Mutations in a minibinder directed at thioredoxin

The target was a metazoan thioredoxin with the sequence: MVQLVTDAADLATKLTDAKEKLVIIDFFAKWCGPCKLMAPFIEELANEYPDVVMLKVDVDECEEAAIEYNIQSMPTFVFLKSKKEVVRFSGANKDKLKDNLLKHK

The starting minibinder had the sequence: SIEERKRRLFESGMGILFRVLFHNTGGRPSVEEIRRLFEANREEIEETLGMSEEEFIELMLELSREERERRAQ

Computed backbone of the complex, before any changes:
């Protein structure tokens, strides 16, 4: 299940709680059509790979997080392990999302 | 007008693009940085905001100048 991040403090808490698990952050916006198309696929991945922590951040509700991560387009997927970024990419690419999940989980 | 473009940017919810640009360029974005931001969001900027690349660059530079002046007070 994809967890909605409510603010920057909540993001920090969720990253800490993830410990050594792969974390994928979906930075999205309500005005982003491709983000809406990706949402069902991301939920499917979250159900299929329960050991992966799937987070979503609405950049309009969490401007601080969007600034911190320098998010310039949506969707942007940031992959972290133990609070360290391992890869990121932008764009609604389902294959790339799944391939990176499998590689880094 | 540039005032109308400002209104469209912030009413659309796309004001976050300016906020990220401003903070991550130290308040002084280059034309090239703005152009890259435009290209990364071309479809949304052209279709939702009705702005050309030139209009978007002008807007980002003006917003950056205004924000720097606001923070200097």
């Amino acid at each position: 299940m994809v967890q909605l991040v409510t603010d920057a403090a909540d993001l920090a808490t969720k990253l800490t709680d993830a410990k050594e698990k792969l974390v994928i952050i979906d930075f999205f916006a309500k005005w982003c059509g491709p983000c809406k198309l990706m949402a069902p696929f991301i939920e499917e991945l979250a159900n299929e790979y329960p050991d992966v922590v799937m987070l979503k951040v609405d950049v309009d509700e969490c401007e601080e997080a969007a600034i911190e991560y320098n998010i310039q387009s949506m969707p942007t997927f940031v992959f972290l392990k133990s609070k360290k970024e391992v890869v990121r990419f932008s764009g609604a690419n389902k294959d790339k999302l799944k391939d990176n999940l499998l590689k880094h989980k | 007008s540039i005032e109308e473009r400002k209104r469209r940017l912030f009413e659309s919810g796309m004001g976050i693009l300016f906020r990220v640009l401003f903070h991550n360029t130290g308040g002084r974005p280059s034309v090239e940085e703005i152009r890259r931001l435009f290209e990364a969001n071309r479809e949304e900027i052209e279709e939702t905001l009705g702005m050309s690349e030139e209009e978007f660059i002008e807007l980002m530079l003006e917003l950056s100048r205004e924000e720097r002046e606001r923070r200097a007070q």

All structures and binding outcomes described here were predicted by computation rather than measured.

Round 1. The M14F/N24Y variant of the binder was predicted to bind less well than the starting design, which remained the reference. F14 lay against target W31, as methionine had. N24 had hydrogen-bonded to target N70 and the backbone of target I67. Tyrosine kept the backbone bond and added one to the backbone of target E68, but lost the bond to N70. A small amide may suit this site better, although M14F could also have been responsible.

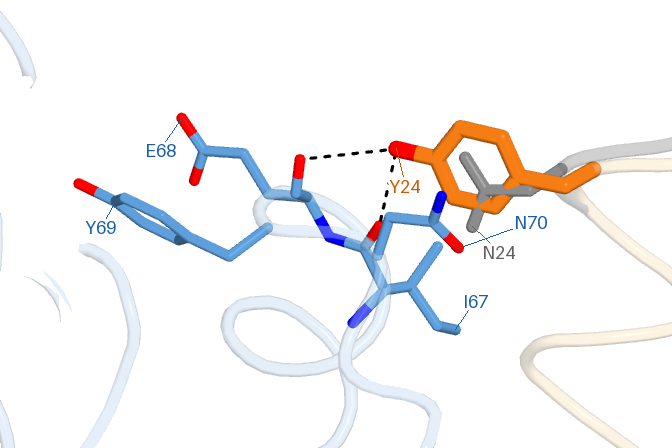
N24Y beside target I67, E68 and N70, with the old side chain in gray, the new one in orange and target residues in blue. Throughout, dashed lines are the polar contacts of just the one model drawn; the text goes by what most predictions agree on, which may be fewer bonds.

Round 2. With I16F and N24E, predicted binding weakened sharply, and the binder could not be placed reliably. In the reference, I16 sat against target V59, E63 and A66, where a phenyl ring may have been too bulky. Glutamate at position 24 added a charge and removed the side chain's ability to donate a hydrogen bond to target I67 or N70.

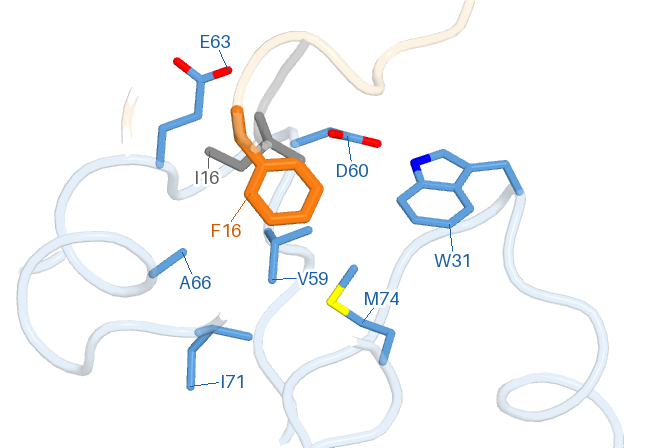
I16F among target V59, E63, A66 and M74.

Round 3. The computed verdict on L17A, V20M, N24Q and L37Y was greatly reduced binding. No dependable bound structure emerged. V20 had rested on target A66, I67 and N70, and L37 on target Q72, which L17 also grazed. Larger side chains at positions 20, 24 and 37 may have crowded this surface, while alanine removed hydrophobic bulk at position 17.

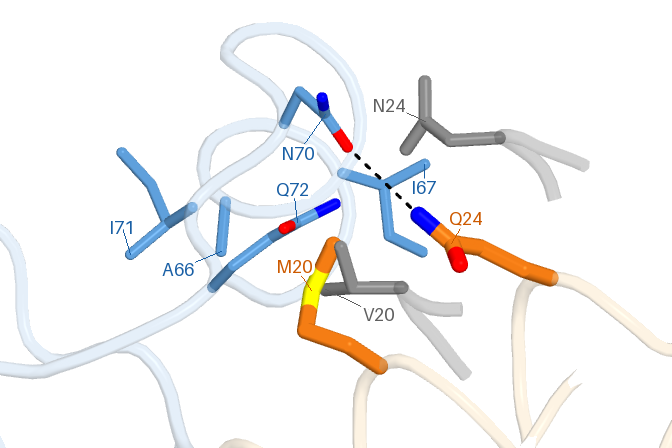
V20M and N24Q near target A66, I67 and N70.

Round 4. The I34M/E44Q pair was predicted to be beneficial, and this variant became the reference. Position 34 made no stable contact with the target before or after, and Q44 lay against target W31 as glutamate had. A neutral amide may be easier to bury beside an indole ring than a carboxylate, but its effect was not separated from that of I34M.

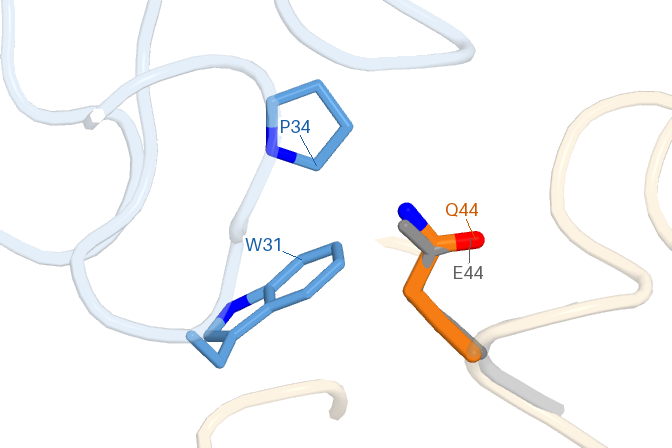
E44Q beside target W31 and P34.

Round 5. With R5A and Q44D, modelled binding fell steeply. D44 still touched target W31, and position 5 had no persistent target partner in either form, so the contacts did not explain the loss. Aspartate is shorter than glutamine, charged and less favorable in a helix, any of which could have mattered, as could the removal of arginine from helix 1.

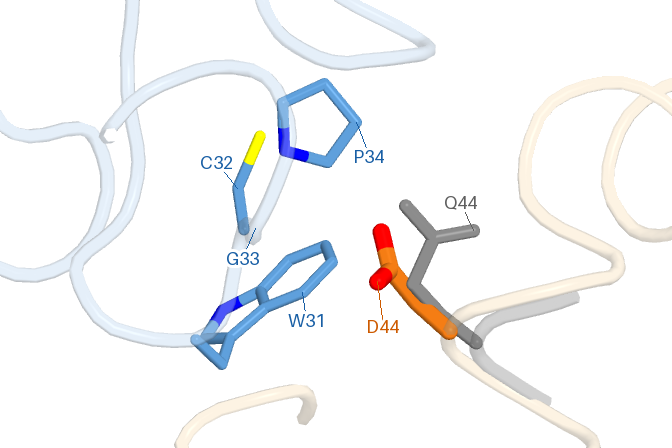
Q44D near target W31, C32 and P34.

Round 6. The verdict on F10Y and I57V was improved predicted binding, and both were carried forward. These positions, in helices 1 and 4, did not steadily engage the target before or after mutation. Adding a hydroxyl and trimming an aliphatic side chain may have adjusted the binder's own packing, but the contacts offered no explanation.

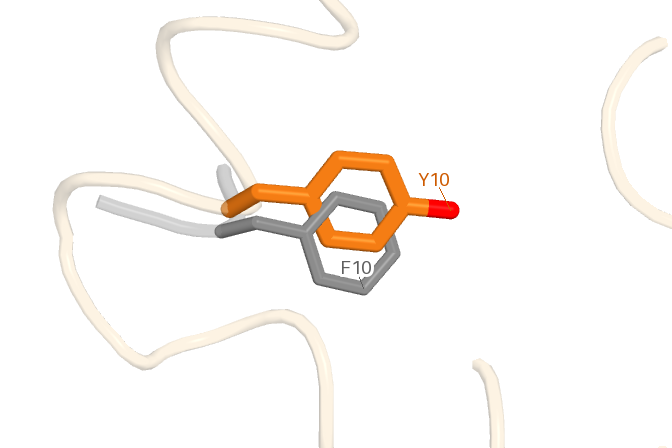
F10Y in the binder, with no target residue near enough to be drawn.

Round 7. The G13W/M14Y pair was predicted to be strongly detrimental. G13, in the loop before helix 2, had formed a backbone hydrogen bond to target W31. Tryptophan replaced this with packing against target W31 and M74, while Y14 lost the contact methionine had made with W31. Binder L17 gained contact with target I71 and Q72, but Q44 left target W31 and N24 stopped packing against target N70. The large rings may have shifted the binder on its site.

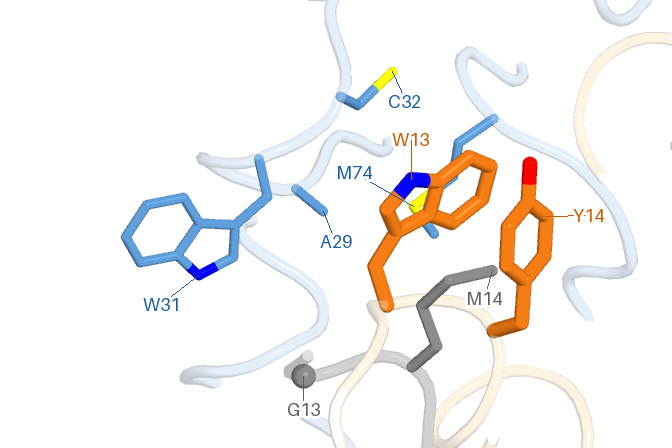
G13W and M14Y near target W31 and M74.

Round 8. With A40L and Q44H, predicted binding held about steady, and the reference was kept. Leucine, like alanine, only brushed target Q72 and S73. H44 maintained contact with target W31 and reached target C32, while binder N24 lost its hydrogen bond to target N70. The gain and loss may have offset each other.

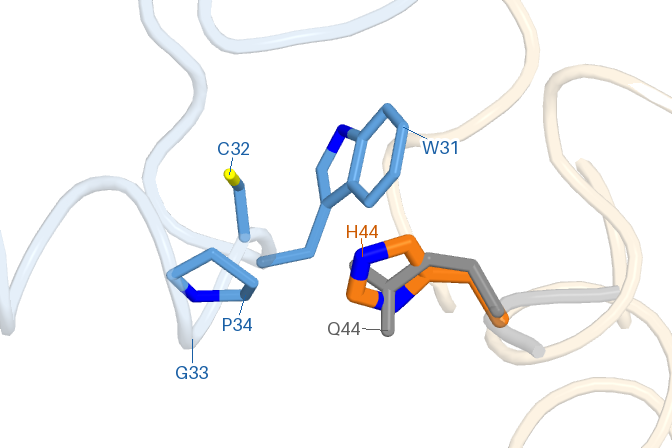
Q44H beside target W31 and C32.

Round 9. The computed verdict on L17M and R19L was much weaker binding. The variant had no reliable docked position. L17 had only skimmed target Q72 and M74, whereas R19 had lain against target E63 and formed a salt bridge with it. Leucine cannot supply that charge pairing, a plausible cause of the decline, although L17M may have contributed.

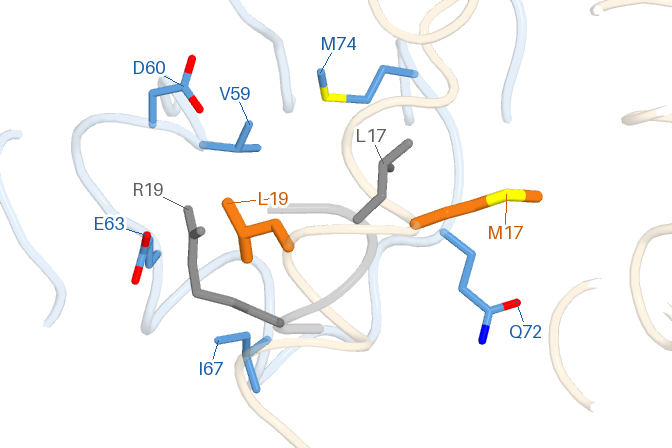
R19L and L17M near target E63, Q72 and M74.

Round 10. The combination of M14V, I16V, V20F and Q44L was predicted to be highly detrimental and left the binding geometry uncertain. The shorter valines may have fallen short of target W31 at position 14, and of target V59 and E63 at position 16. Phenylalanine may have overfilled the space by target A66, I67 and N70, while Q44L altered another partner of target W31.

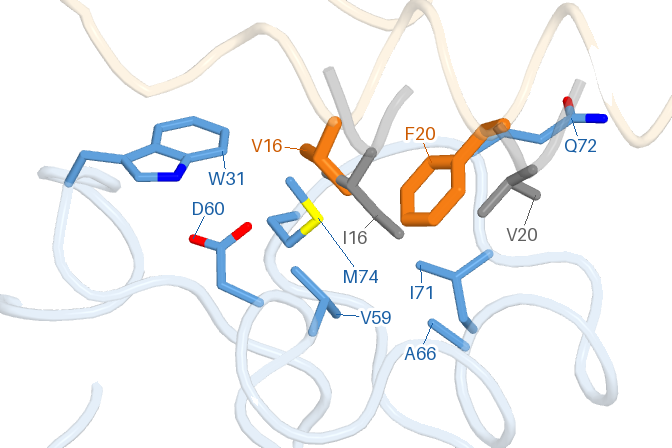
V20F and I16V near target V59, A66 and I71.

Round 11. With R8I, L9F, E11P and E47R, predicted binding improved, and the variant became the reference. Positions 8, 9 and 11 in helix 1 and position 47 in helix 3 had no lasting target contacts in either design. Elsewhere, binder L17 settled against target Q72 and M74, while N24 lost its packing against target N70 but kept the hydrogen bond. The mutations may have subtly repositioned helix 2, though none could be credited individually.

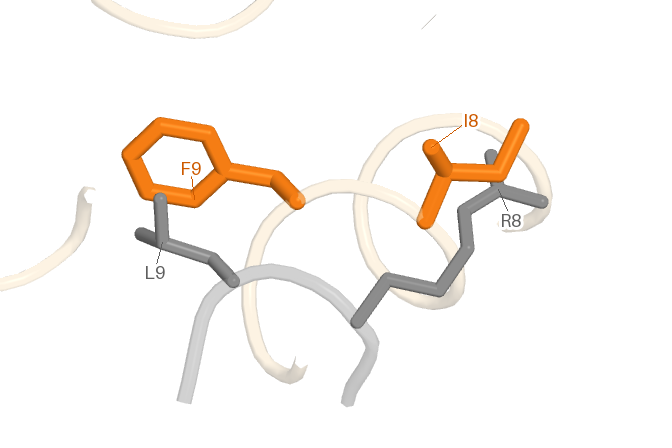
R8I and L9F in the binder, with no target residue close enough to appear.

Round 12. The verdict on L17V and H23Y was reduced predicted binding. Valine still touched target Q72 but no longer reached target M74. Y23 lay on target I67 as histidine had, while the packing of neighboring N24 moved from target I67 to N70. The loss of hydrophobic contact with M74 suggested that leucine's reach was useful, although the change around I67 may also have counted.

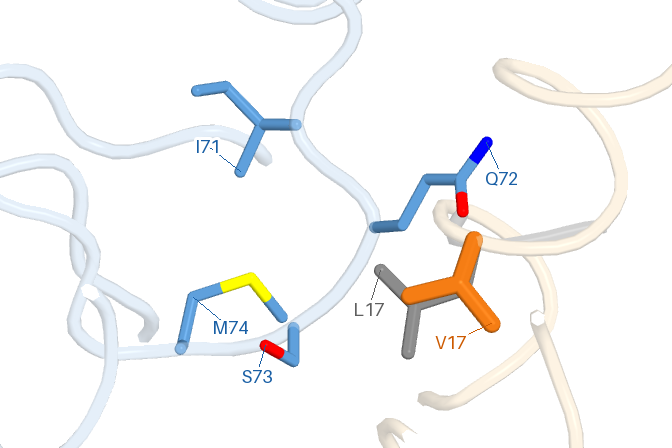
L17V beside target Q72 and M74.

Round 13. The L17M/H23Q/L37V/N41S variant was predicted to bind far more weakly, and its placement was uncertain. N41 had hydrogen-bonded to the backbone of target Q72 and touched target S73, while L37 rested on Q72. Serine and valine may have been too short to hold this loop. The other mutations changed the residues lying on target M74 and I67.

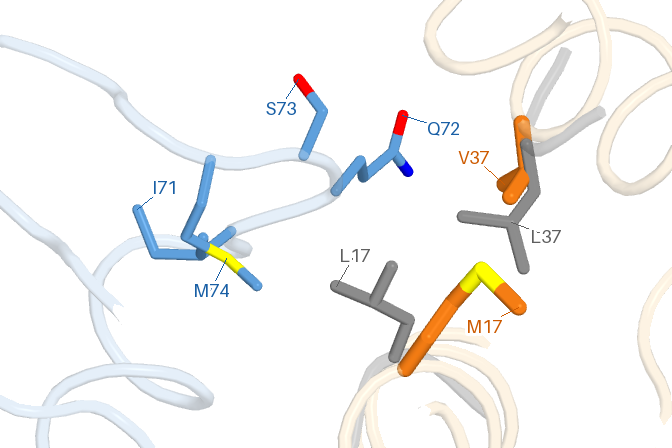
L17M and L37V near target Q72, S73 and M74, with the variant superimposed on the reference pose.

Round 14. With G13Y and A40T, modelled binding weakened greatly. T40 remained at the fringe of target Q72 and S73. Y13 met target M74 but lost the backbone hydrogen bond to target W31. Binder M14, I16 and N24 lost their packing against target W31, E63 and I67, respectively, although L17 gained target I71. Together with round 7, this suggested that a large ring at position 13 displaced neighboring contacts.

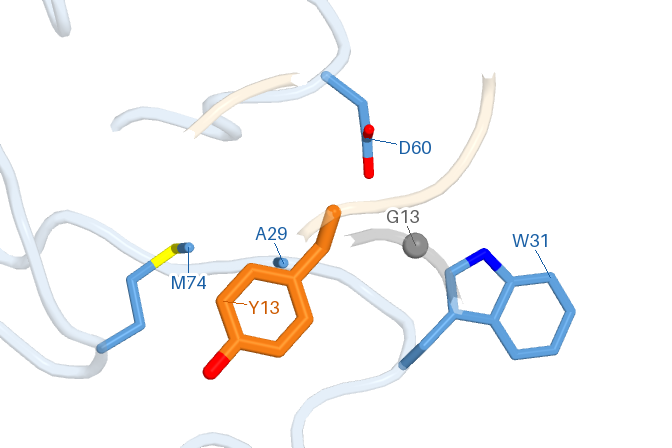
G13Y near target W31, D60 and M74.

Round 15. The computed verdict on M14F, L17Q, V20L and R47E was severely reduced binding. The complex could not be modelled with confidence. Glutamine put a polar group where leucine had met target Q72 and M74, and V20L enlarged the residue facing target A66, I67 and N70. Either could have hurt, as could the new ring beside target W31 or the return to glutamate at position 47.

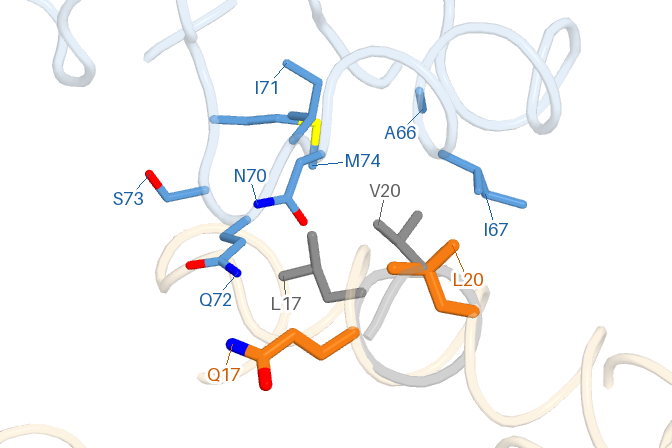
V20L and L17Q near target A66, I67, Q72 and M74.

Round 16. The set of L17E, R19N, H23Y and A40L was predicted to be very damaging, and no trustworthy bound arrangement was found. L17E introduced a charge at the position facing target M74, and R19N removed the positive partner of target E63. These seemed likelier causes than H23Y or A40L, which had each appeared in a less affected variant.

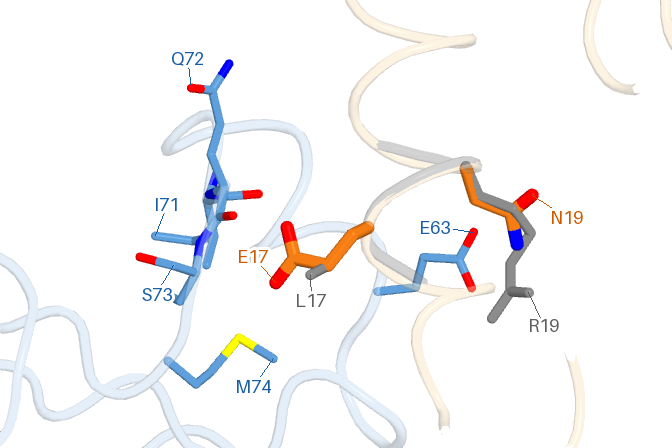
L17E and R19N near target E63, Q72 and M74, with the variant overlaid on the reference pose.

Round 17. With G13N, I16V, L17S and L37R, predicted binding dropped markedly, and the binder's position was unresolved. The mutations replaced the glycine bonded to target W31, shortened the hydrophobic residues facing target V59 and M74, and put a long, charged side chain at the position facing target Q72. Their separate effects could not be distinguished.

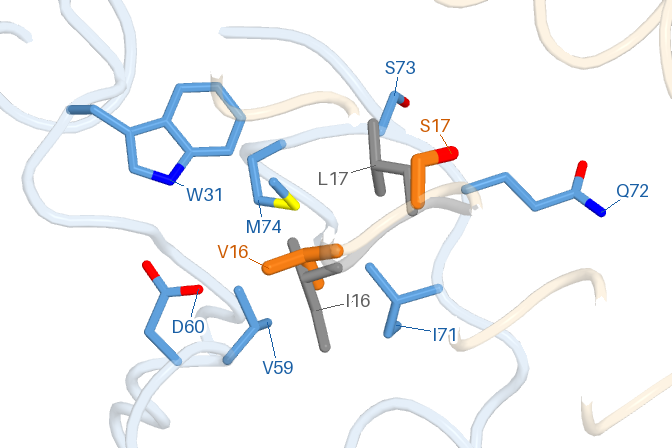
I16V and L17S near target V59, Q72 and M74, with the variant placed in the reference pose.

The best design was the reference established in round 11, carrying R8I, L9F, F10Y, E11P, I34M, E44Q, E47R and I57V. It was predicted to bind far better than the starting design, and its interface was modelled with confidence. Its sequence was: SIEERKRIFYPSGMGILFRVLFHNTGGRPSVEEMRRLFEANREQIERTLGMSEEEFVELMLELSREERERRAQ

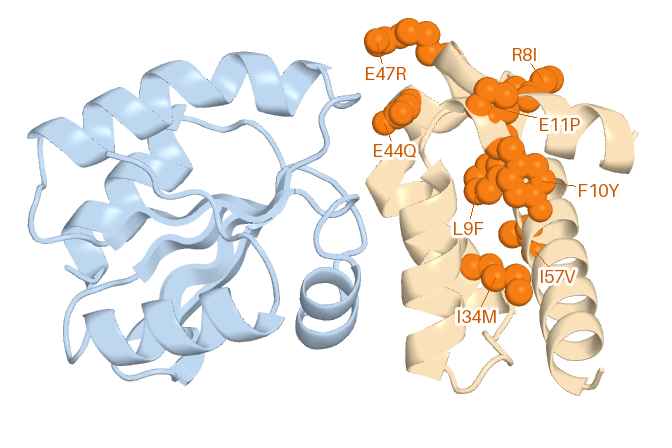
The final complex, with the target in pale blue, the binder in pale orange and side chains that differ from the start as orange spheres.

Overall, the predictions favored preserving the interface while varying the surrounding scaffold, since E44Q was the only retained mutation in steady contact with the target. Around target W31, they favored glycine at binder position 13 for its backbone hydrogen bond, methionine at 14 and glutamine at 44, where histidine also appeared tolerable. Along helix 2, they favored moderately sized aliphatic residues: I16 against target V59 and E63, L17 against target Q72 and M74, and V20 against target A66, I67 and N70. Binder R19 supplied a positive charge for target E63, while H23 and L37 covered target I67 and Q72. The small amides of N24 and N41 bonded to the target backbone at I67 and Q72, with N24 also bonding to target N70.

The predictions disfavored variants with aromatic rings at positions 13, 14 or 16, larger residues at 20 or 24, shorter or polar residues at 17, no positive charge at 19, or aspartate at 44. Because every round combined mutations, these preferences remained inferences about the individual positions.